The sigma factor SigE from Lacipirellulaceae poses a problem of mixed chemistry. Its largely helical site sets leucines, isoleucines and aromatic rings among arginines, so a binder has to cover nonpolar surface while leaving the neighbouring charges access to water or a polar partner.

The target sequence, which may be one domain of the protein: MGTDNNEIGDAERRTRFVELLNESQSRLFGFLYAHVLNMADAEDLNQQVAMVLWTKFDQFEPGTDFGAWAMRVADFTIKNFLRGKRRSKVCFSDEVMQRIVDHHVTTPAEQVARRNVALRGCLQKIKPDDRSLLEKCYGTSASIKEIARGEGRSAGAVYTALNRIRRALLACIQRSTGAEATV

The starting design, a 68-residue minibinder with two helices: MMELVLQIYFAAMEAFKEIIKTFKKAKRKLKKDKELSEEVIKKIKKLLKELKEVYKFLDDEFDKKFLK

Predicted complex (target, then binder):
């Protein structure tokens, strides 16, 4: 029955890890995607990073920012990934990539959570038809071609609408969080 | 699932905005230093143009991955 006590402790540890990882997931994926600009590679990296984070979870200091720690681990994993892959379409200098890393590492978990809360609120403020289109396109397995046909519009018109909706959400999120964005 | 996908999108856009902001600041500092060559400033302007083009391209790449 030593396994029974270990099983309880392991289950609690797994639950805590999953909670912390879920809180950081969007921030982590965004960071990974920005490095590789390829979603398949970002998904591969995310899986590798999650495994490394679990392996190193005993080294994480409770009471500190898990998201910042996770981003530092992710930076190391990305550097190894880039050495193993020879198919980058966009190449940034190490200095630019380090600035991206520094930004994500220093962003507080509370700030990320505020953005995600703002997104939820902003989704309730956009037109119902626009929210429905987002749900169909991102929330189901239906193809854009199928969705466009069902709405009597071209696939290009759907892509244009999605772009407009995402820009409106960005502006709404920035107003709600007080962030200024000029590109 | 929709919310998670959008959270990923906005995290990526934020990262690129911060890169662009960093290079805009570097350009302003270089313009104030009259001892630096115009060639360095010209190269930073070219890099900023390329980064802004990649920023606009992110929408297409994101959609290719998450839309069928």
């Amino acid at each position: 029955m030593g396994t029974d006590n270990n099983e309880i402790g392991d289950a609690e540890r797994r639950t805590r890890f999953v909670e912390l990882l879920n809180e950081s997931q969007s921030r982590l994926f965004g960071f990974l995607y920005a490095h590789v600009l390829n979603m398949a590679d970002a998904e591969d990296l995310n899986q590798q990073v999650a495994m490394v984070l679990w392996t190193k979870f005993d080294q994480f200091e409770p009471g500190t920012d898990f998201g910042a720690w996770a981003m530092r681990v992710a930076d190391f994993t990305i550097k190894n990934f880039l050495r193993g892959k020879r198919r980058s379409k966009v190449c940034f200098s190490d200095e630019v990539m380090q600035r991206i890393v520094d930004h994500h590492v220093t962003t507080p978990a509370e700030q990320v959570a505020r953005r995600n809360v703002a997104l939820r609120g902003c989704l309730q403020k956009i037109k119902p038809d626009d929210r429905s289109l987002l749900e169909k396109c991102y929330g189901t397995s239906a193809s854009i071609k199928e969705i466009a046909r069902g709405e009597g519009r071209s696939a290009g018109a759907v892509y244009t609408a999605l772009n407009r909706i995402r820009r409106a959400l960005l502006a709404c999120i920035q107003r709600s969080t007080g962030a200024e964005a000029t590109v | 699932m929709m919310e998670l996908v959008l959270q990923i999108y906005f995290a990526a856009m934020e990262a690129f905005k911060e890169i662009i902001k960093t290079f805009k600041k570097a350009k302003r500092k270089l313009k104030k230093d009259k001892e630096l060559s115009e060639e360095v400033i010209k190269k930073i302007k070219k890099l900023l143009k390329e980064l802004k083009e990649v920023y606009k391209f992110l929408d297409d790449e994101f959609d290719k991955k998450f839309l069928k």

All structures and binding outcomes here are computer predictions, not measurements. Each mutant is made from the current lead, the best design so far, and compared with it.

## Mutant 1: Q7→E

Q7→E is predicted to make little difference to binding, so the starting design remains the current lead. On the binder's first helix, Q7 rests against target N116. Glutamate keeps that contact and adds a salt bridge to target R120. That arginine already pairs with binder E3, which may be why another acid adds so little.

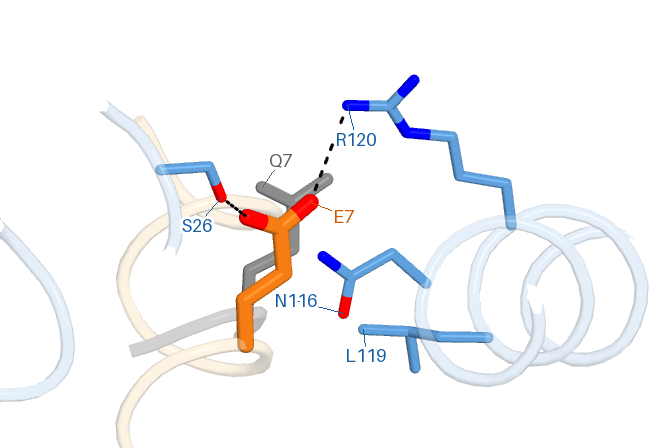
Q7→E near target N116 and R120, with the old side chain in gray, the new one in orange and target residues in blue. Each close-up shows one of several predicted models, with close polar atoms joined by dashes; some don't hold up in repeat predictions, and the text doesn't count them.

## Mutant 2: Y9→S, K24→S, D59→G, F62→L

With Y9→S, K24→S, D59→G and F62→L, the binder ranks below the current lead in predicted binding. In the lead's first helix, Y9 lies against target R166 and K24 grazes target T182. In its second, D59 hydrogen-bonds to target N163 and pairs with target R166 and R167, while F62 meets target M39 and Y138. The mutant cannot be placed reliably. Losing aromatic surface and salt bridges plausibly hurts, but this mutant cannot apportion the blame.

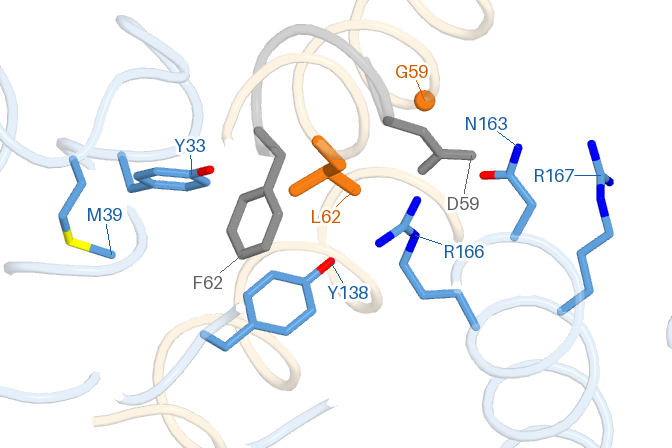
F62→L and D59→G with target M39, Y138, N163, R166 and R167.

## Mutant 3: F10→L

F10→L probably gives a worse binder, as modelled. F10 extends from the binder's first helix into a nonpolar patch formed by target L119, L169, L170 and I173. Leucine is smaller and lacks the ring, but without a dependable model of the new complex, the cause of the loss is unclear.

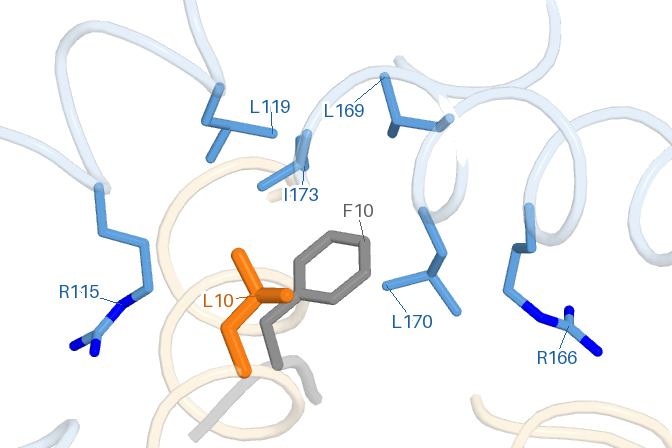
F10→L among target L119, L169, L170 and I173.

## Mutant 4: F62→L

The F62→L variant is dropped, as it is predicted to bind worse. Its position on the target is uncertain, but leucine probably cannot reproduce the broad face that the binder's ring offers target M39 and Y138. This mutation is therefore harmful alone, though that does not clear its companions in mutant 2.

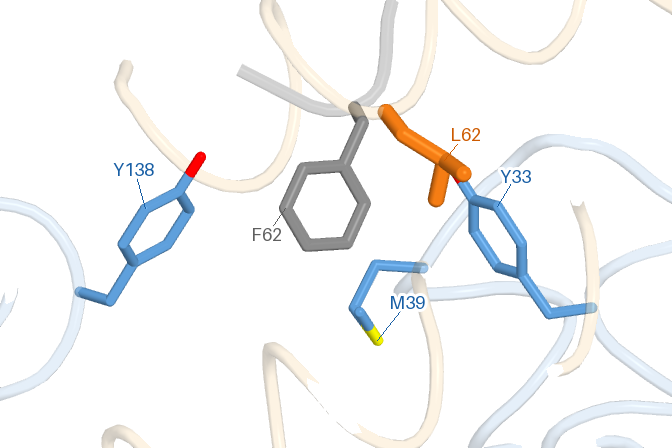
F62→L beside target Y33, M39 and Y138.

## Mutant 5: F10→S

Once F10→S is introduced, predicted binding is about as tight as before, and the current lead stays. Serine only brushes target R115, L170 and I173, and binder E14 loses its salt bridge to target R115. Meanwhile binder L6, M13 and F62 gain contacts with target L169, L170 and R166, respectively, which may compensate. Since serine is tolerated where leucine is not, neither size nor hydrophobicity alone explains this position.

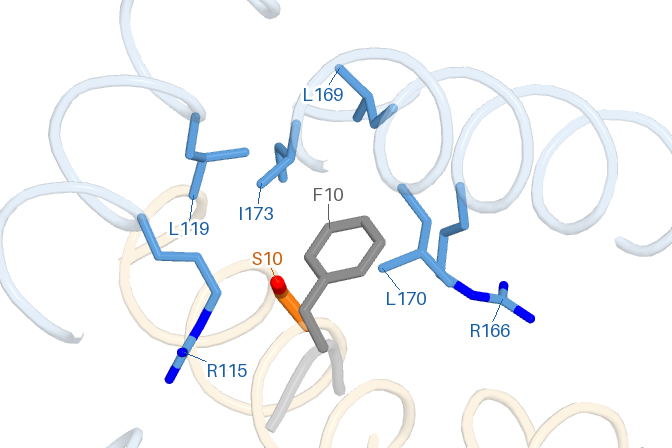
F10→S near target R115, L169, L170 and I173.

## Mutant 6: E3→Q, F10→L, K17→L, E61→W

Together, E3→Q, F10→L, K17→L and E61→W leave predicted binding about the same, and none is carried forward. On the binder's first helix, Q3 gives up the salt bridge to target R120, and L10 reaches target L119, L170 and I173 but not L169. Binder L17 exchanges target A181 for a faint touch on L170 and Q174. On the second helix, E61 skims target Y33, whereas tryptophan finds no lasting partner.

As in mutant 5, binder L6 and M13 pick up target L169 and L170, although L6 loses target Y138. Something in the combination appears to offset F10→L, but no single mutation can be credited.

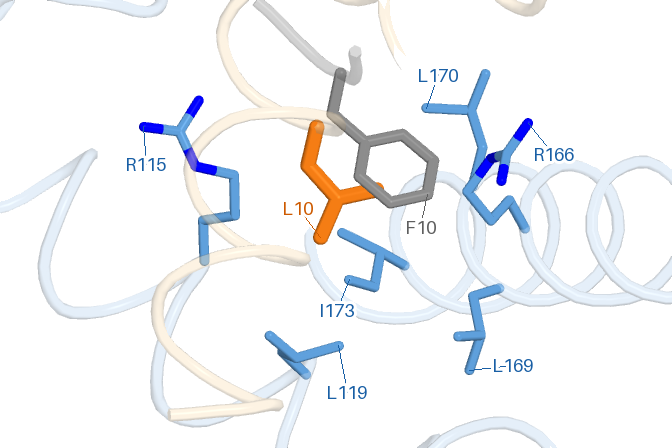
F10→L with target L119, L169, L170 and I173.

## Mutant 7: E3→N, D63→I, F66→G, L67→F

With E3→N, D63→I, F66→G and L67→F, the binder is expected to rank below the current lead. Binder E3 and D63 originally form salt bridges to target R120 and R166, respectively, and D63 also hydrogen-bonds to target Y138. Late in the second helix, F66 covers target M39 and Y138, and L67 in the tail meets target C137, Y138, I144 and Y159. No trustworthy arrangement emerges for the mutant, so lost charge pairing and altered packing both remain possible causes.

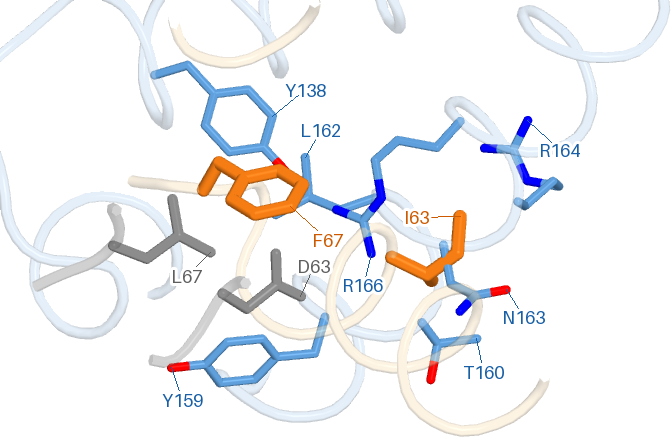
D63→I and L67→F, overlaid on the earlier design's pose, near target Y138, Y159 and R166.

## Mutant 8: F10→Y

F10→Y probably makes a better binder, by prediction, and this mutant becomes the current lead. Tyrosine retains the ring's contacts with target L119, L169, L170 and I173 and adds a hydrogen bond to the backbone of target R166. Gaining a polar anchor without giving up packing is a likely explanation. Elsewhere, binder Y9 gains a hydrogen bond to target R166, and binder E50 and F57 reach target V96 and L37, respectively.

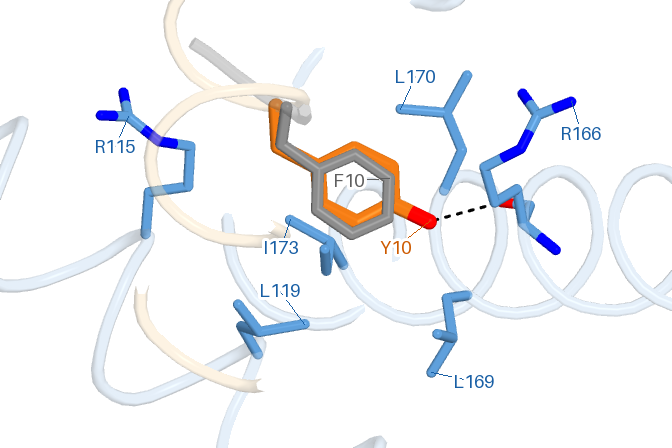
F10→Y among target L119, R166, L169, L170 and I173.

## Mutant 9: Y10→R

The Y10→R variant is set aside, with far worse predicted binding. It removes the ring and its hydroxyl, and the new contacts cannot be assigned with confidence. A positive charge probably suits neither the nonpolar patch nor the nearby target R115 and R166.

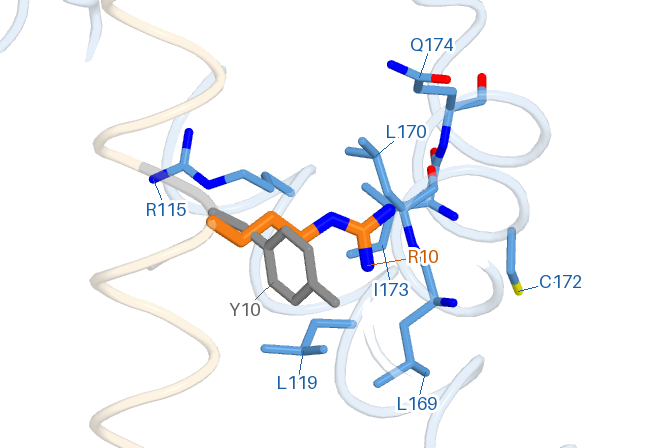
Y10→R, overlaid on the earlier design's pose, near target R115, L119, L170 and I173.

## Mutant 10: L6→W

Once L6→W is introduced, the design is predicted to become a far weaker binder. L6, on the binder's first helix, nestles against target L119, L123 and Y138. Tryptophan may be too bulky for this space, although the mutant yields no reliable complex in which to check for crowding.

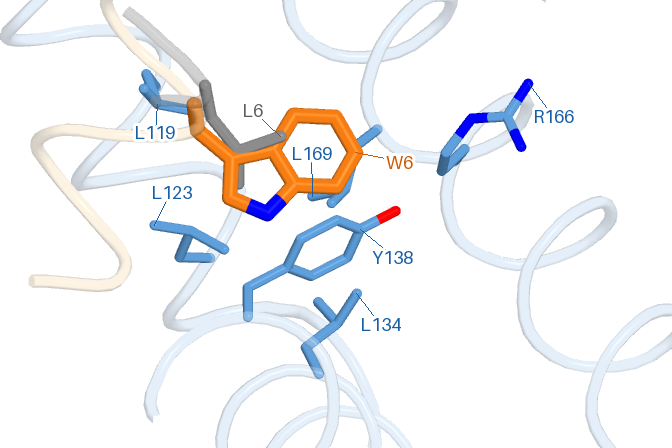
L6→W beside target L119, L123 and Y138.

## Mutant 11: I8→V

I8→V is predicted to make the design bind better, and it joins F10→Y in the current lead. At this first-helix position, isoleucine contacts target F29, whereas the smaller valine meets target F29, G30, Y33 and M39. Trimming the side chain may let the helices settle closer, consistent with binder L4 and A12 now reaching target F29 and Y33. The gain comes despite binder E14 losing its packing against target R115, and binder E50 losing target S93 and V96.

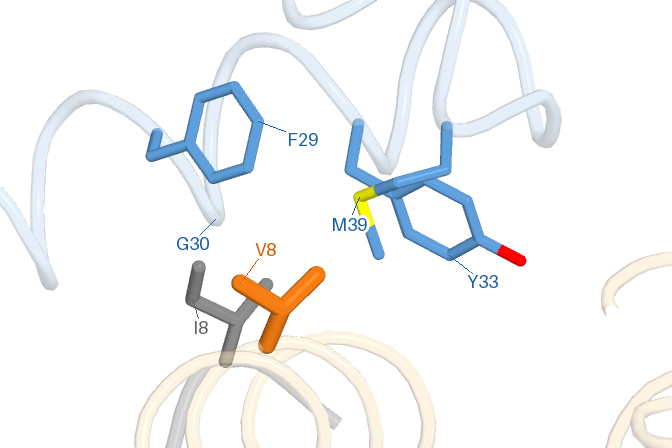
I8→V with target F29, G30, Y33 and M39.

## Mutant 12: E18→D

With E18→D, the binder likely ranks alongside the current lead in computed binding, so E18 stays. Both acids reach from the first helix to lie against target H103, and aspartate adds a hydrogen bond to it. Binder D60 also gains a backbone hydrogen bond with target N163. These bonds may do little more than replace bonds to water.

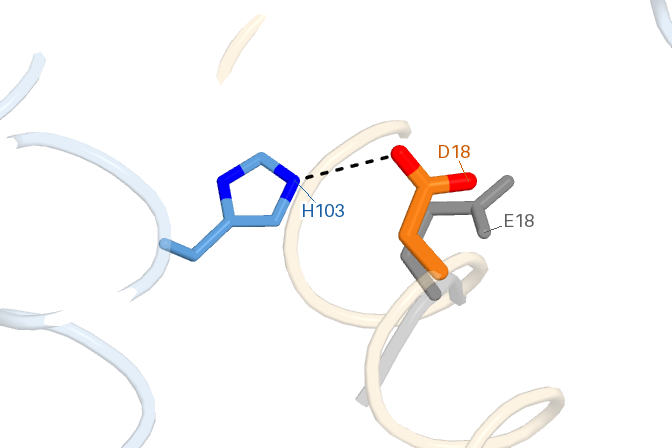
E18→D beside target H103.

## Mutant 13: A11→I, E14→F, V54→A, K65→Q

A11→I, E14→F, V54→A and K65→Q probably give a better binder, as modelled, and all four enter the current lead. On the first helix, A11 hardly reaches target R115, while isoleucine contacts target S26, G30 and V112. E14→F trades a hydrogen bond to target Q111 and a salt bridge to target R115 for packing against target R115, L170, I173 and Q174. Binder E18 takes over that salt bridge.

On the second helix, A54 keeps target F92 but loses L37. Binder K65 has no stable partner, whereas glutamine lies against target M39 and hydrogen-bonds to its backbone. Broader nonpolar coverage plausibly outweighs some lost packing elsewhere, but the individual contributions are unresolved.

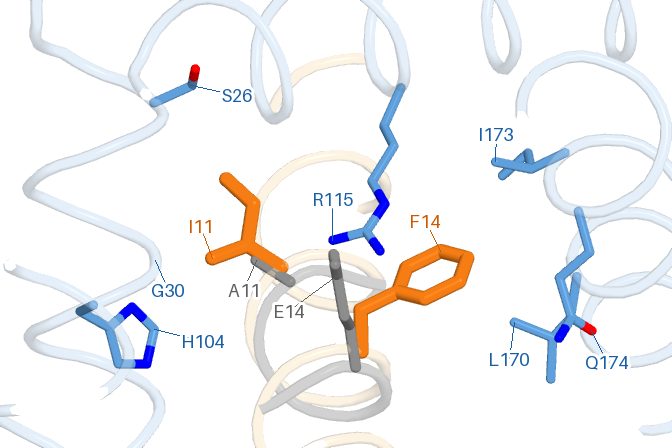
E14→F and A11→I with target S26, G30, R115, L170, I173 and Q174.

## Mutant 14: D63→Y

The D63→Y variant is rejected, as it is predicted to bind far worse. In the lead's second helix, D63 hydrogen-bonds to target Y138, pairs with target R166 and sits against target Y138, Y159 and L162. Tyrosine keeps only target Y159, and binder L58 loses its backbone hydrogen bond with target R166. A large neutral ring apparently cannot replace a compact carboxylate in this network.

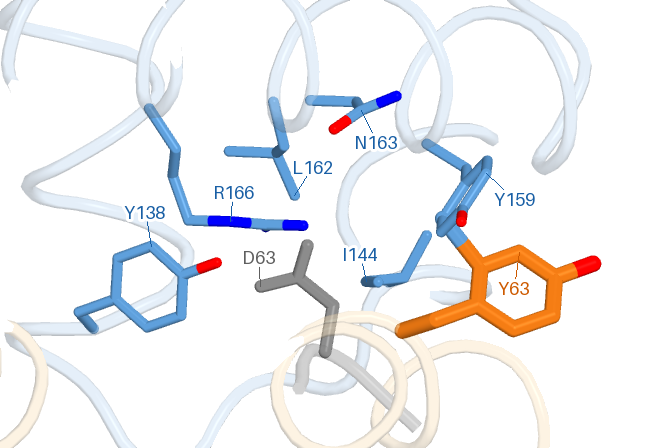
D63→Y among target Y138, Y159, L162 and R166.

## Mutant 15: K17→Y

Once K17→Y is introduced, the design becomes a weaker binder in the prediction. K17, on the binder's first helix, just grazes target Q174. Tyrosine hydrogen-bonds to the backbone of target E180 and rests on target A181 and V183. Although other contacts also appear, binder L4 loses target F29, and binder V8 loses target G30 and M39. Engaging the end of the target chain may draw the helix away from more useful packing.

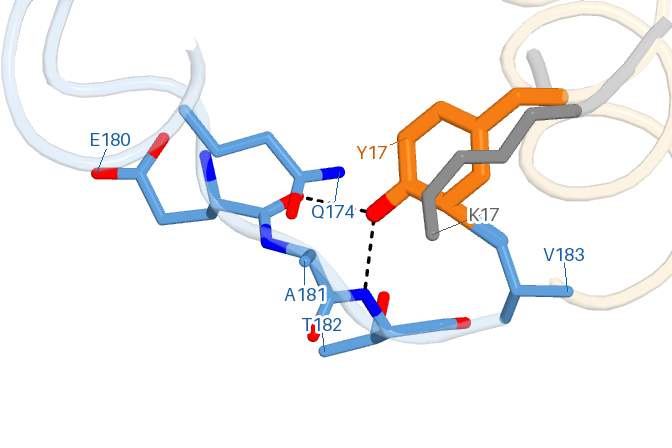
K17→Y near target Q174, E180, A181 and V183.

## The resulting design and the site's preferences

The best design overall is mutant 13, carrying I8→V, F10→Y, A11→I, E14→F, V54→A and K65→Q. It is predicted to bind far better than the start, with a confidently modelled interface.

Its sequence: MMELVLQVYYIAMFAFKEIIKTFKKAKRKLKKDKELSEEVIKKIKKLLKELKEAYKFLDDEFDKQFLK

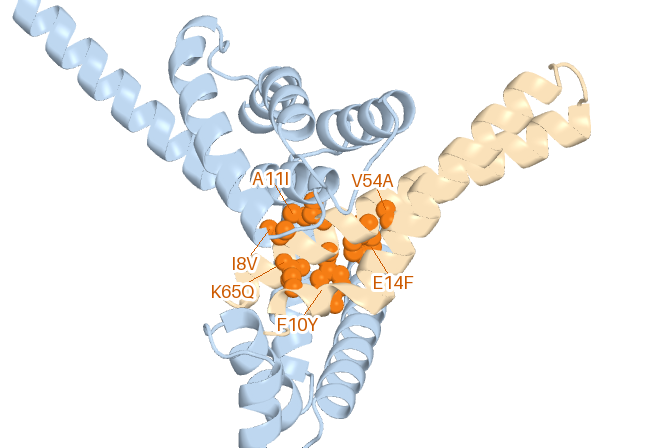
The whole final complex, with the target in pale blue, the binder in pale orange and side chains that differ from the start as orange spheres.

On the binder's first helix, the predictions favor a moderately sized aliphatic residue such as leucine at 6, a compact valine at 8, and tyrosine at 10 to combine nonpolar packing with a backbone hydrogen bond. Nonpolar I11 and F14 are favored as part of a set with A54 and Q65. On the second helix, they favor an aromatic ring at 62 and a small acid at 63, both facing target Y138 and R166.

They disfavor tryptophan at binder position 6, arginine or a lone change to leucine at 10, leucine at 62, and tyrosine at 17 or 63. Extra polar bonds from positions 7 and 18 bring no clear predicted gain, so a new contact is best judged by what it adds to the whole interface and what it displaces.